Nanobody substitutions against the MABP domain of chicken multivesicular body subunit 12A

Target sequence: AAPLSGVGWAAGPESAPAGWSVITISVEGSAANLGKGFGHKGGYLCVSTAAPGSAGPVVTDVQVLSDRNPQPAGYSRAPEFPEPRSGVSRKKRLYVRLQPRGAAETAVFDIKLSGKSRAVPQYMKIGEIGSFAIWCKKGA

Starting nanobody, numbered sequentially rather than by an antibody scheme: QLQLVESGGGLVQAGGSLRLSCTASGSVYGMGWFRQGPGKEREFVAYIYVSDGDTYYADSVKGRFTISRDNAKNTLYLQMNSLKSEDTAVYYCAAIANPYVPRFVWGKGTRVTVSS

Predicted complex (target, then binder):
């Protein structure tokens, strides 16, 4: 498997850039629309994967923080497609850290969504947005 | 469009030192150095995050190379000490300009040759 090179938001499956995959279904099979915010129609997580053998950057960490927390140093707020689209959740922000694969002892390989009470084995829960828990799989 | 211009390569004897520079034409999220030796794949050397200055090094260069940045000049440096023949390579500056487009922009490279 290849690590992720990006994590973002898409208003719908067709809003993500070429080469990005939209996460439309939770592990339970429910529609994974996180965009229930005031004045917004939808919001889905989307990911891109690093090409095999590529020297390009990889995602090493993803954080979910309150909108009251400062943006962590060395992270970038996840992009929203199509730009500019303000946050899927008015109370939460998603942040992504990027670096060369060779600089990272671990990288993020997958993201899954679940209902808040459902555990996802072999994944680490990184936070909640709306009715969903967000899970990352890290590896070497 | 972001442009990266390296300088500082040259011929040096084993045990010697060189300092590489790379000037960026615009804003960057992070910058680093890669190298490609004869007959080898391009490999990671060092990386720095612009916003907090965190640095990372390949194991083969830890303790000998130091990456740093002059924010006012938008210039990345690589101080290379205790050079070995296996450090011979073309060194490439790399940067992430926009983290929303997660790919490196590459410089043209600067050659370092370490003679024994």
């Amino acid at each position: 498997a290849a690590p992720l090179s990006g994590v973002g938001w898409a208003a719908g499956p067709e809003s993500a850039p070429a080469g990005w995959s939209v996460i439309t279904i939770s592990v339970e099979g429910s529609a994974a629309n996180l965009g229930k915010g005031f004045g917004h129609k939808g919001g889905y997580l989307c990911v891109s994967t690093a090409a095999p053998g590529s020297a390009g950057p990889v995602v090493t960490d993803v954080q979910v923080l309150s909108d009251r927390n400062p943006q962590p140093a060395g992270y970038s707020r996840a992009p929203e497609f199509p730009e500019p689209r303000s946050g899927v959740s008015r109370k939460k922000r998603l942040y992504v850290r990027l670096q060369p694969r060779g600089a990272a002892e671990t990288a993020v390989f997958d993201i899954k969504l679940s209902g808040k009470s459902r555990a996802v084995p072999q994944y680490m829960k990184i936070g909640e947005i709306g009715s969903f828990a967000i899970w990352c799989k890290k590896g070497a | 469009q972001l442009q990266l211009v390296e300088s500082g390569g040259g011929l040096v004897q084993a045990g010697g030192s060189l300092r590489l520079s790379c000037t960026a034409s615009g804003s960057v999220y992070g910058m680093g150095w890669f190298r490609q030796g004869p007959g080898k794949e391009r490999e990671f050397v060092a990386y720095i995050y612009v916003s907090d200055g965190d640095t990372y090094y390949a194991d083969s260069v830890k303790g000998r190379f130091t990456i740093s940045r002059d924010n006012a000049k938008n210039t990345l440096y690589l101080q290379m000490n205790s050079l070995k023949s296996e450090d011979t390579a073309v060194y490439y500056c790399a940067a992430i300009a926009n983290p929303y487009v997660p790919r490196f922009v590459w410089g043209k490279g600067t050659r370092v040759t370490v003679s024994s």

Every structure and binding outcome discussed here comes from computational prediction, not measurement.

Trial 1. Problem: With the starting nanobody as the baseline, what do the binder substitutions Y49N and F104R do? Solution: Predicted binding is about the same, so the baseline stays. The shorter N49 loses tyrosine's hydrogen bonds to target R97, L98 and Q99 but forms one to the backbone of G74. R104 trades ring packing on target P57 and P100 for a hydrogen bond to the A55 backbone. The new polar contacts may offset the losses.

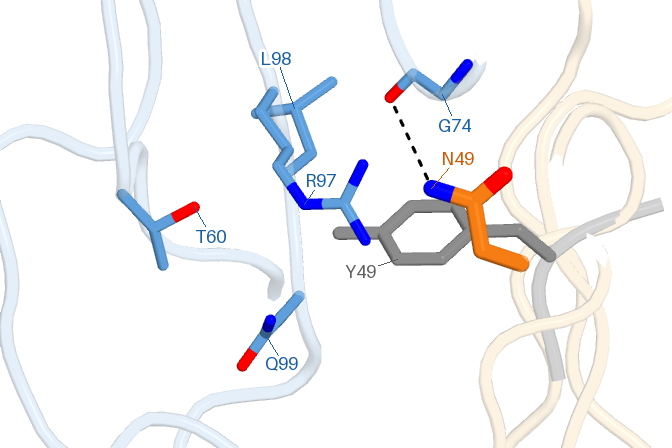
Binder Y49N, with the old side chain gray, the new one orange, and target residues including G74, R97, L98 and Q99 blue. Throughout, dashed lines are the polar contacts of just the one model drawn; some don't hold up in repeat predictions, and the text doesn't count them.

Trial 2. Problem: How does the binder respond to Y29L with D54T? Solution: The modelled interaction gets stronger, and this design becomes the baseline. L29 keeps contact with target S76 but gives up hydrogen bonds to the G74 and L98 backbones, while T54 forfeits a salt bridge to target R97. These losses do not explain the gain. Neighbors may settle better, since binder D52 now bonds to the target G74 backbone and binder P99 reaches target P79.

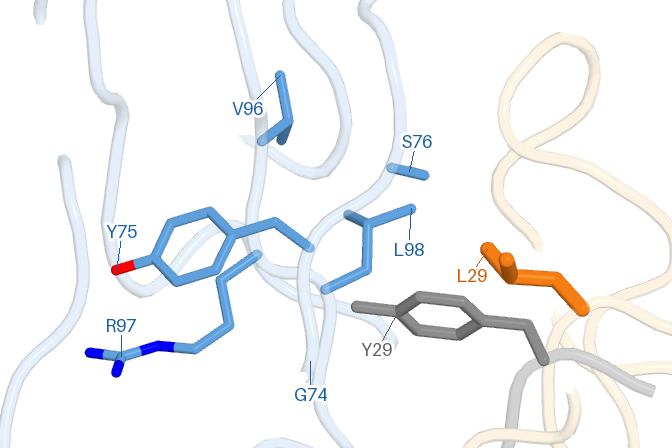
Binder Y29L beside target G74, Y75, S76 and L98.

Trial 3. Problem: What happens when two tyrosines shrink, through Y56T and Y100H? Solution: Expected affinity hardly moves, and neither substitution is kept. T56 only grazes target Q99 and A103, where tyrosine rests in the baseline. H100 still lies against target P79, F81 and E83 and bonds to the E80 backbone, suggesting that a smaller ring can serve this loop.

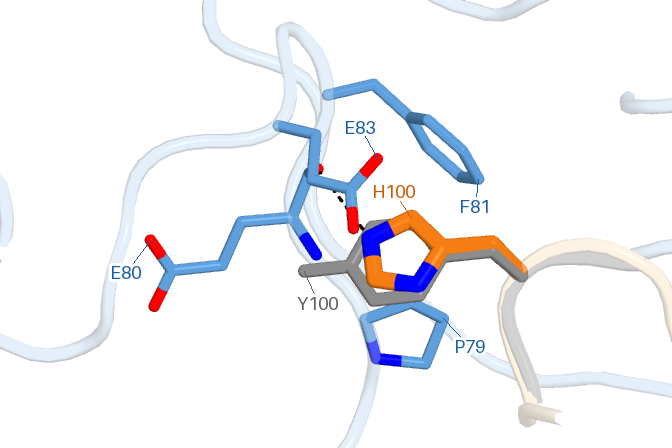
Binder Y100H with target P79, E80, F81 and E83.

Trial 4. Problem: What if Y100H is paired with F104S? Solution: The pair is predicted to diminish binding sharply and is dropped. S104 hydrogen-bonds to target G56 but no longer covers P57 and P100, while H100 retains most of its loop contacts. Since trial 3 tolerates Y100H, suspicion falls on serine. Arginine at 104 also leaves those prolines, with no net cost in trial 1, so side-chain size may matter more than aromaticity itself.

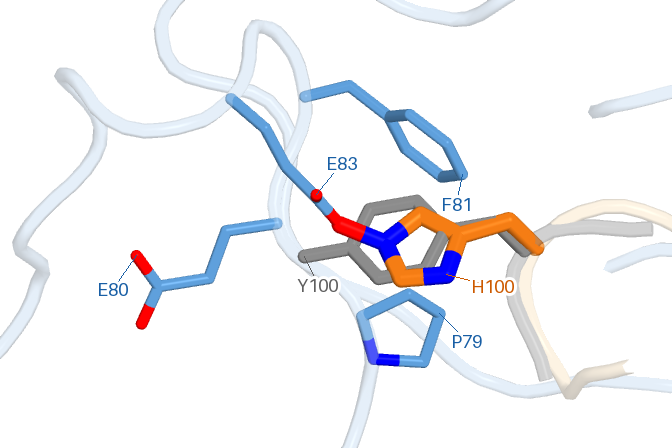
Binder Y100H alongside target P79, E80, F81 and E83.

Trial 5. Problem: How do I96L and P102M fare together? Solution: They are computed to be highly unfavorable, so the baseline stands. L96 moves from target P57 to L98, and M102 leaves target S5 and W20 for G6, P79 and L98. The whole binder shifts its position. A long, flexible methionine may fit poorly where a compact proline constrains the binder's loop, although this trial cannot separate the two substitutions.

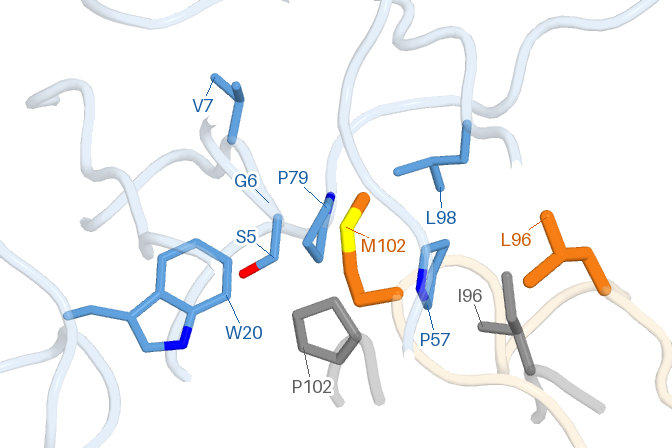
Binder P102M and I96L among target S5, G6, W20, P57, P79 and L98.

Trial 6. Problem: What follows from combining Y47V and Y49N? Solution: The modelled interaction gets far weaker, and both are set aside. In the baseline, Y47 rests on target P100 and Y49 bonds to the backbones of target G74 and L98. The variant cannot be placed reliably on the target, so its contacts are unknown. Y49N is tolerated in trial 1, which points toward the loss of the ring at 47, or of both rings together.

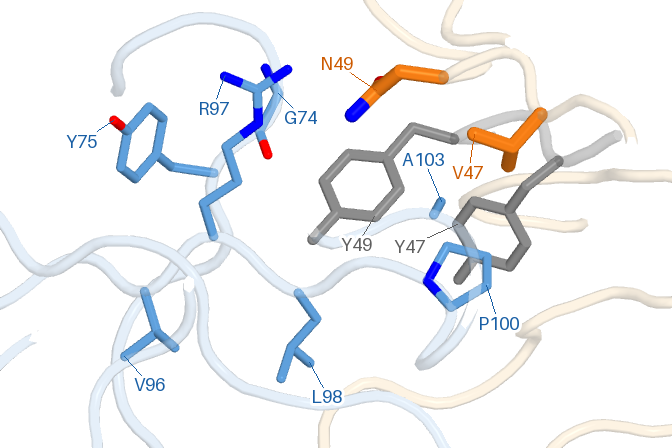
Binder Y49N and Y47V with target G74, R97, L98 and P100.

Trial 7. Problem: What is the effect of P99L with F104Y? Solution: The pair is computed to be roughly neutral, leaving the baseline in place. Leucine extends binder position 99 from target P79 to S76 and L98 as well. Y104 keeps the ring's contacts with target G56, P57 and P100 and adds A55. Losses elsewhere, including the bond from binder Y100 to the target E80 backbone, may cancel the extra packing.

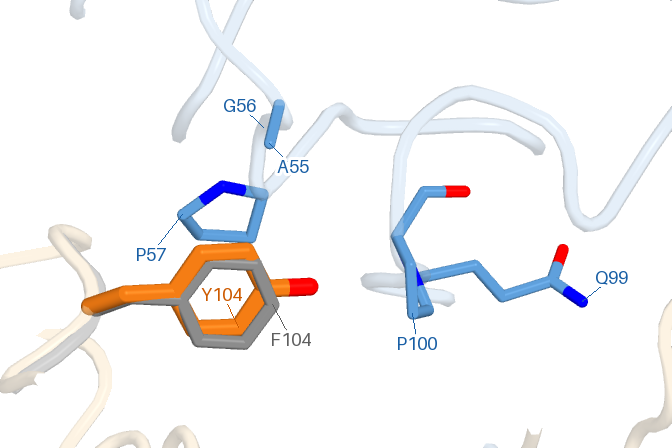
Binder F104Y next to target A55, G56, P57 and P100.

Trial 8. Problem: And if P99L comes with R103E? Solution: This is expected to enhance affinity slightly, and both substitutions enter the baseline. L99 again spreads its nonpolar side chain across target S76, P79 and L98. Binder residue 103 only skims target P57, whether positive or negative, so direct contacts reveal no role for the charge reversal. The broader leucine contact may help, but trial 7 has it too, without a net gain.

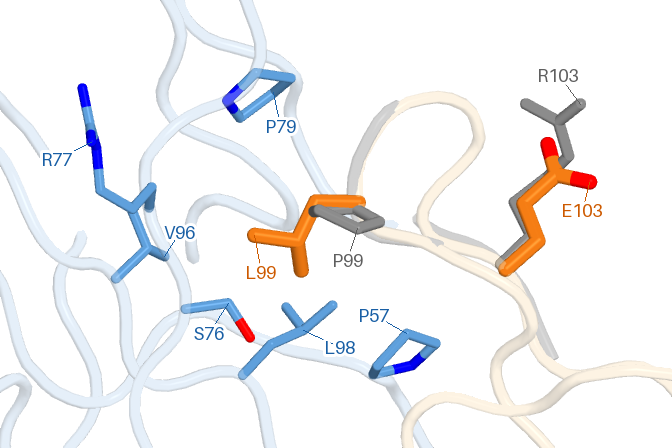
Binder P99L and R103E with target P57, S76, P79 and L98.

Trial 9. Problem: What do I96L and F104Y do on this baseline? Solution: They are predicted to boost binding and are carried forward. Y104 adds target A55 while preserving the contacts with G56, P57 and P100, a glycine and proline surface well suited to a flat ring. L96 keeps target P57 but loses L98. Wider coverage by tyrosine is a plausible contributor, yet F104Y brings no net gain in trial 7, so the credit belongs to the pair in this setting.

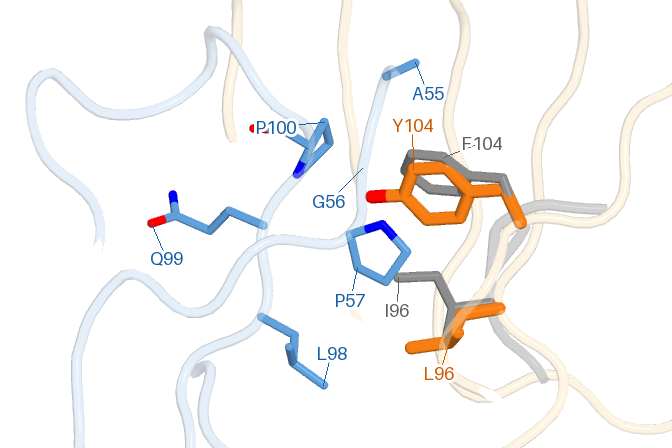
Binder F104Y and I96L beside target A55, G56, P57, L98 and P100.

Trial 10. Problem: Where do Y49M and T54S take the design? Solution: The modelled interaction is essentially unchanged, as is the baseline. M49 touches target G74 and R97 but lacks tyrosine's hydrogen bonds to the target backbone, and the smaller S54 loses contact with G74. Binder S51 takes over from D52 in bonding to the target G74 backbone, suggesting that this patch can be held in several ways.

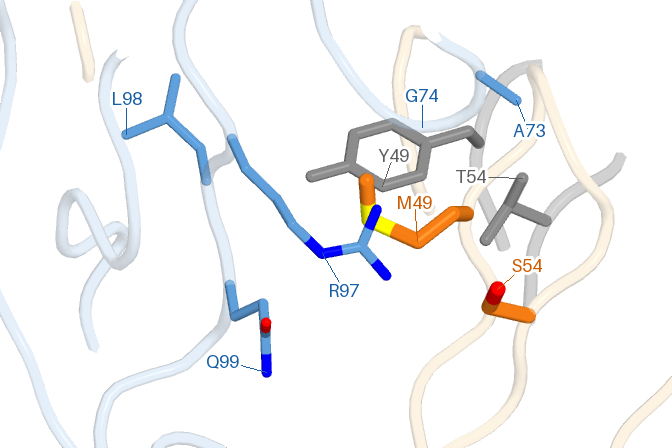
Binder Y49M and T54S near target A73, G74, R97 and L98.

Trial 11. Problem: What comes of L99F together with E103V? Solution: Affinity is expected to stay level, and the pair is not adopted. F99 retains target S76 and P79 and reaches L98, while binder Y100 loses its contact with target P79. V103, like the glutamate, remains at the fringe near target P57. The larger ring seems to redistribute packing without improving it.

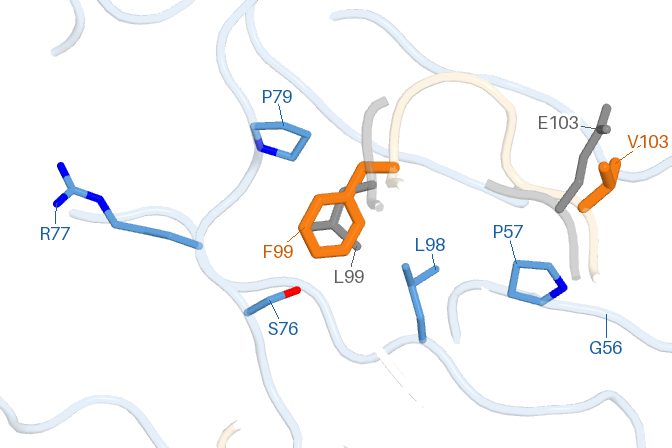
Binder L99F and E103V with target P57, S76, P79 and L98.

Trial 12. Problem: How do Y49F and Y56Q compare with the two tyrosines? Solution: They make little difference to predicted binding, so the tyrosines stay. F49 still rests on target G74, but without a hydroxyl it loses the bonds to the G74 and L98 backbones. Q56 keeps contact with target Q99 and adds a hydrogen bond to it. Either that bond compensates, or those of Y49 contribute little.

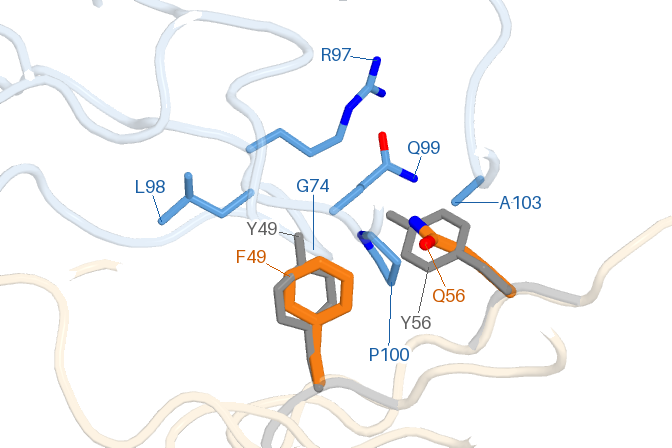
Binder Y49F and Y56Q alongside target G74, L98 and Q99.

Trial 13. Problem: What results from Y49S with L96F? Solution: The combination is expected to reduce affinity and is discarded. S49 scarcely reaches target G74 and loses tyrosine's hydrogen bonds. F96 touches target L98 as well as P57, but binder F34 comes away from target P100. The bulkier ring may disturb nearby packing, though this trial alone cannot clear the serine.

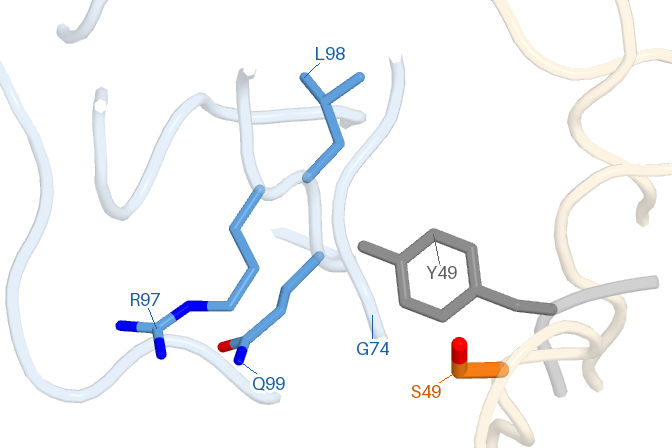
Binder Y49S with target G74, R97, L98 and Q99.

Trial 14. Problem: How does the interface take Y47V and P102H? Solution: The change is computed to be strongly unfavorable, and the baseline holds. V47 still touches target P100. H102 keeps target S5 and W20 and adds hydrogen bonds to S48 and the S5 backbone, so the local contacts do not explain the drop. Binder F34, however, loses target A55 and P100, hinting at poorer seating. Both positions also change in earlier setbacks, and either could be responsible.

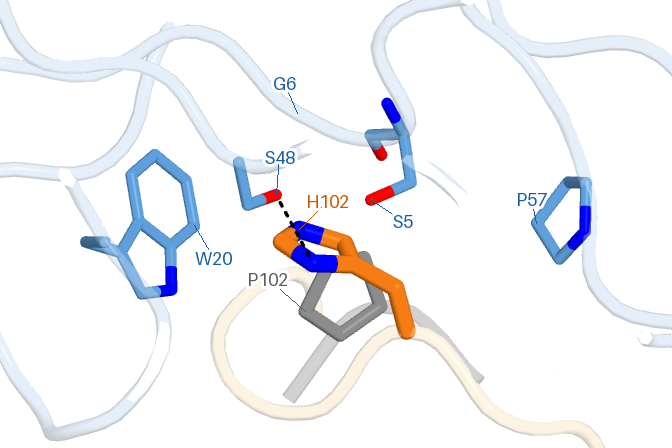
Binder P102H among target S5, G6, W20 and S48.

Trial 15. Problem: What if Y49S is accompanied by Y56K? Solution: The modelled interaction is about as strong as before, and the baseline is retained. S49 again makes only glancing contact with target G74, while K56 exchanges target Q99 for A103. Binder Y47 and S51 now bond to the target L98 and G74 backbones, respectively, perhaps standing in for Y49. This tolerance of serine makes L96F the likelier cause of the loss in trial 13.

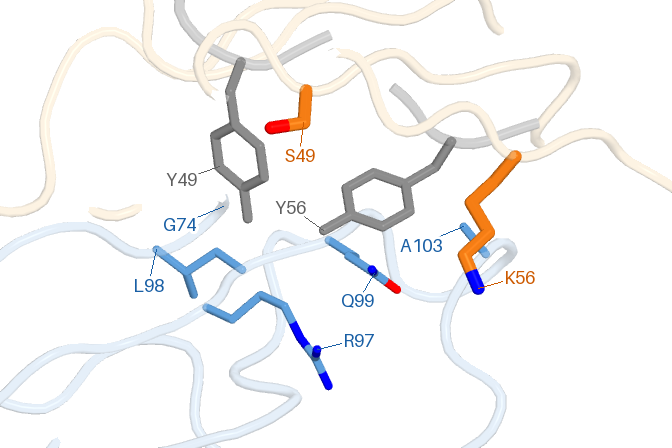
Binder Y49S and Y56K near target G74, L98, Q99 and A103.

Trial 16. Problem: What do Y100K and P102T do together? Solution: They are predicted to diminish binding, so neither is kept. K100 preserves its backbone hydrogen bond to target W20 and touches P17 and F81, but loses P79 and E83. T102 merely brushes target S5 and W20, against which proline sits closely. Both substitutions remove ring packing, and either may account for the decline.

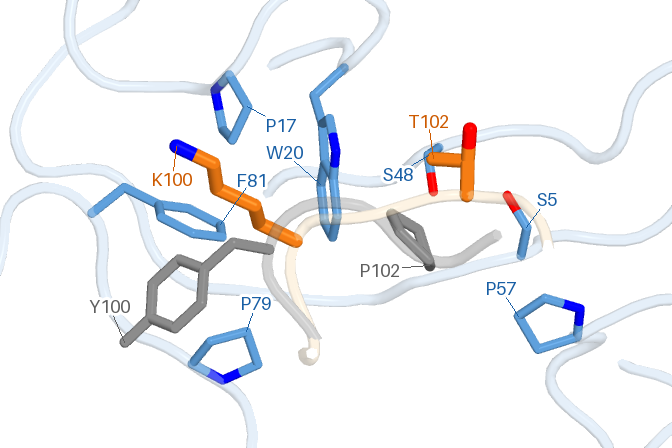
Binder Y100K and P102T with target S5, P17, W20, P79 and F81.

The best design in the series is that of trial 9, which carries Y29L, D54T, I96L, P99L, R103E and F104Y. Its interface is modelled with confidence, and its predicted binding is far stronger than that of the starting nanobody.

Final sequence: QLQLVESGGGLVQAGGSLRLSCTASGSVLGMGWFRQGPGKEREFVAYIYVSDGTTYYADSVKGRFTISRDNAKNTLYLQMNSLKSEDTAVYYCAALANLYVPEYVWGKGTRVTVSS

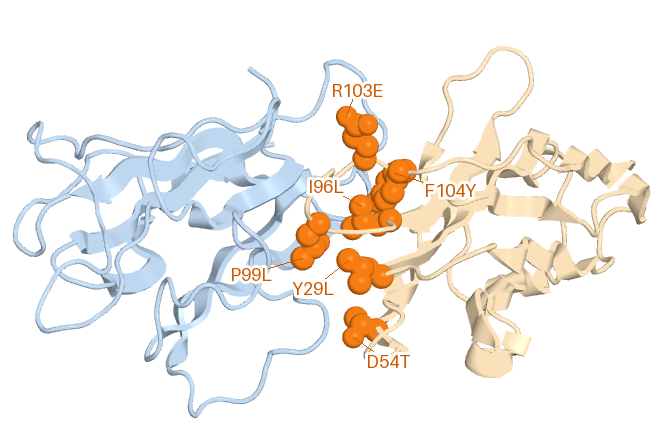
The whole final complex, with the target pale blue, the binder pale orange, and side chains that differ from the start as orange spheres.

What, then, does this target want from a binder? The predictions favor rings and moderately sized nonpolar side chains laid against its proline-rich loops. Binder Y104 and L96 cover target P57, while binder F34, F44, Y47 and Y104 surround target P100. Binder P102 sits against target S5 and W20, and a ring at binder 100, tyrosine or histidine, suits target P79, F81 and E83. Leucine or phenylalanine at binder 99 serves target S76 and P79.

The predictions also favor binder L29 with T54 over the starting pair, despite the loss of hydrogen bonds and a salt bridge. Binder positions 49, 56 and 103 accept varied chemistry. The choices to avoid are valine at 47, phenylalanine at 96, a side chain as small as serine at 104, and replacement of the proline at 102, with lysine at 100 also suspect. Because every trial changes two residues, each of these single-position preferences remains an inference.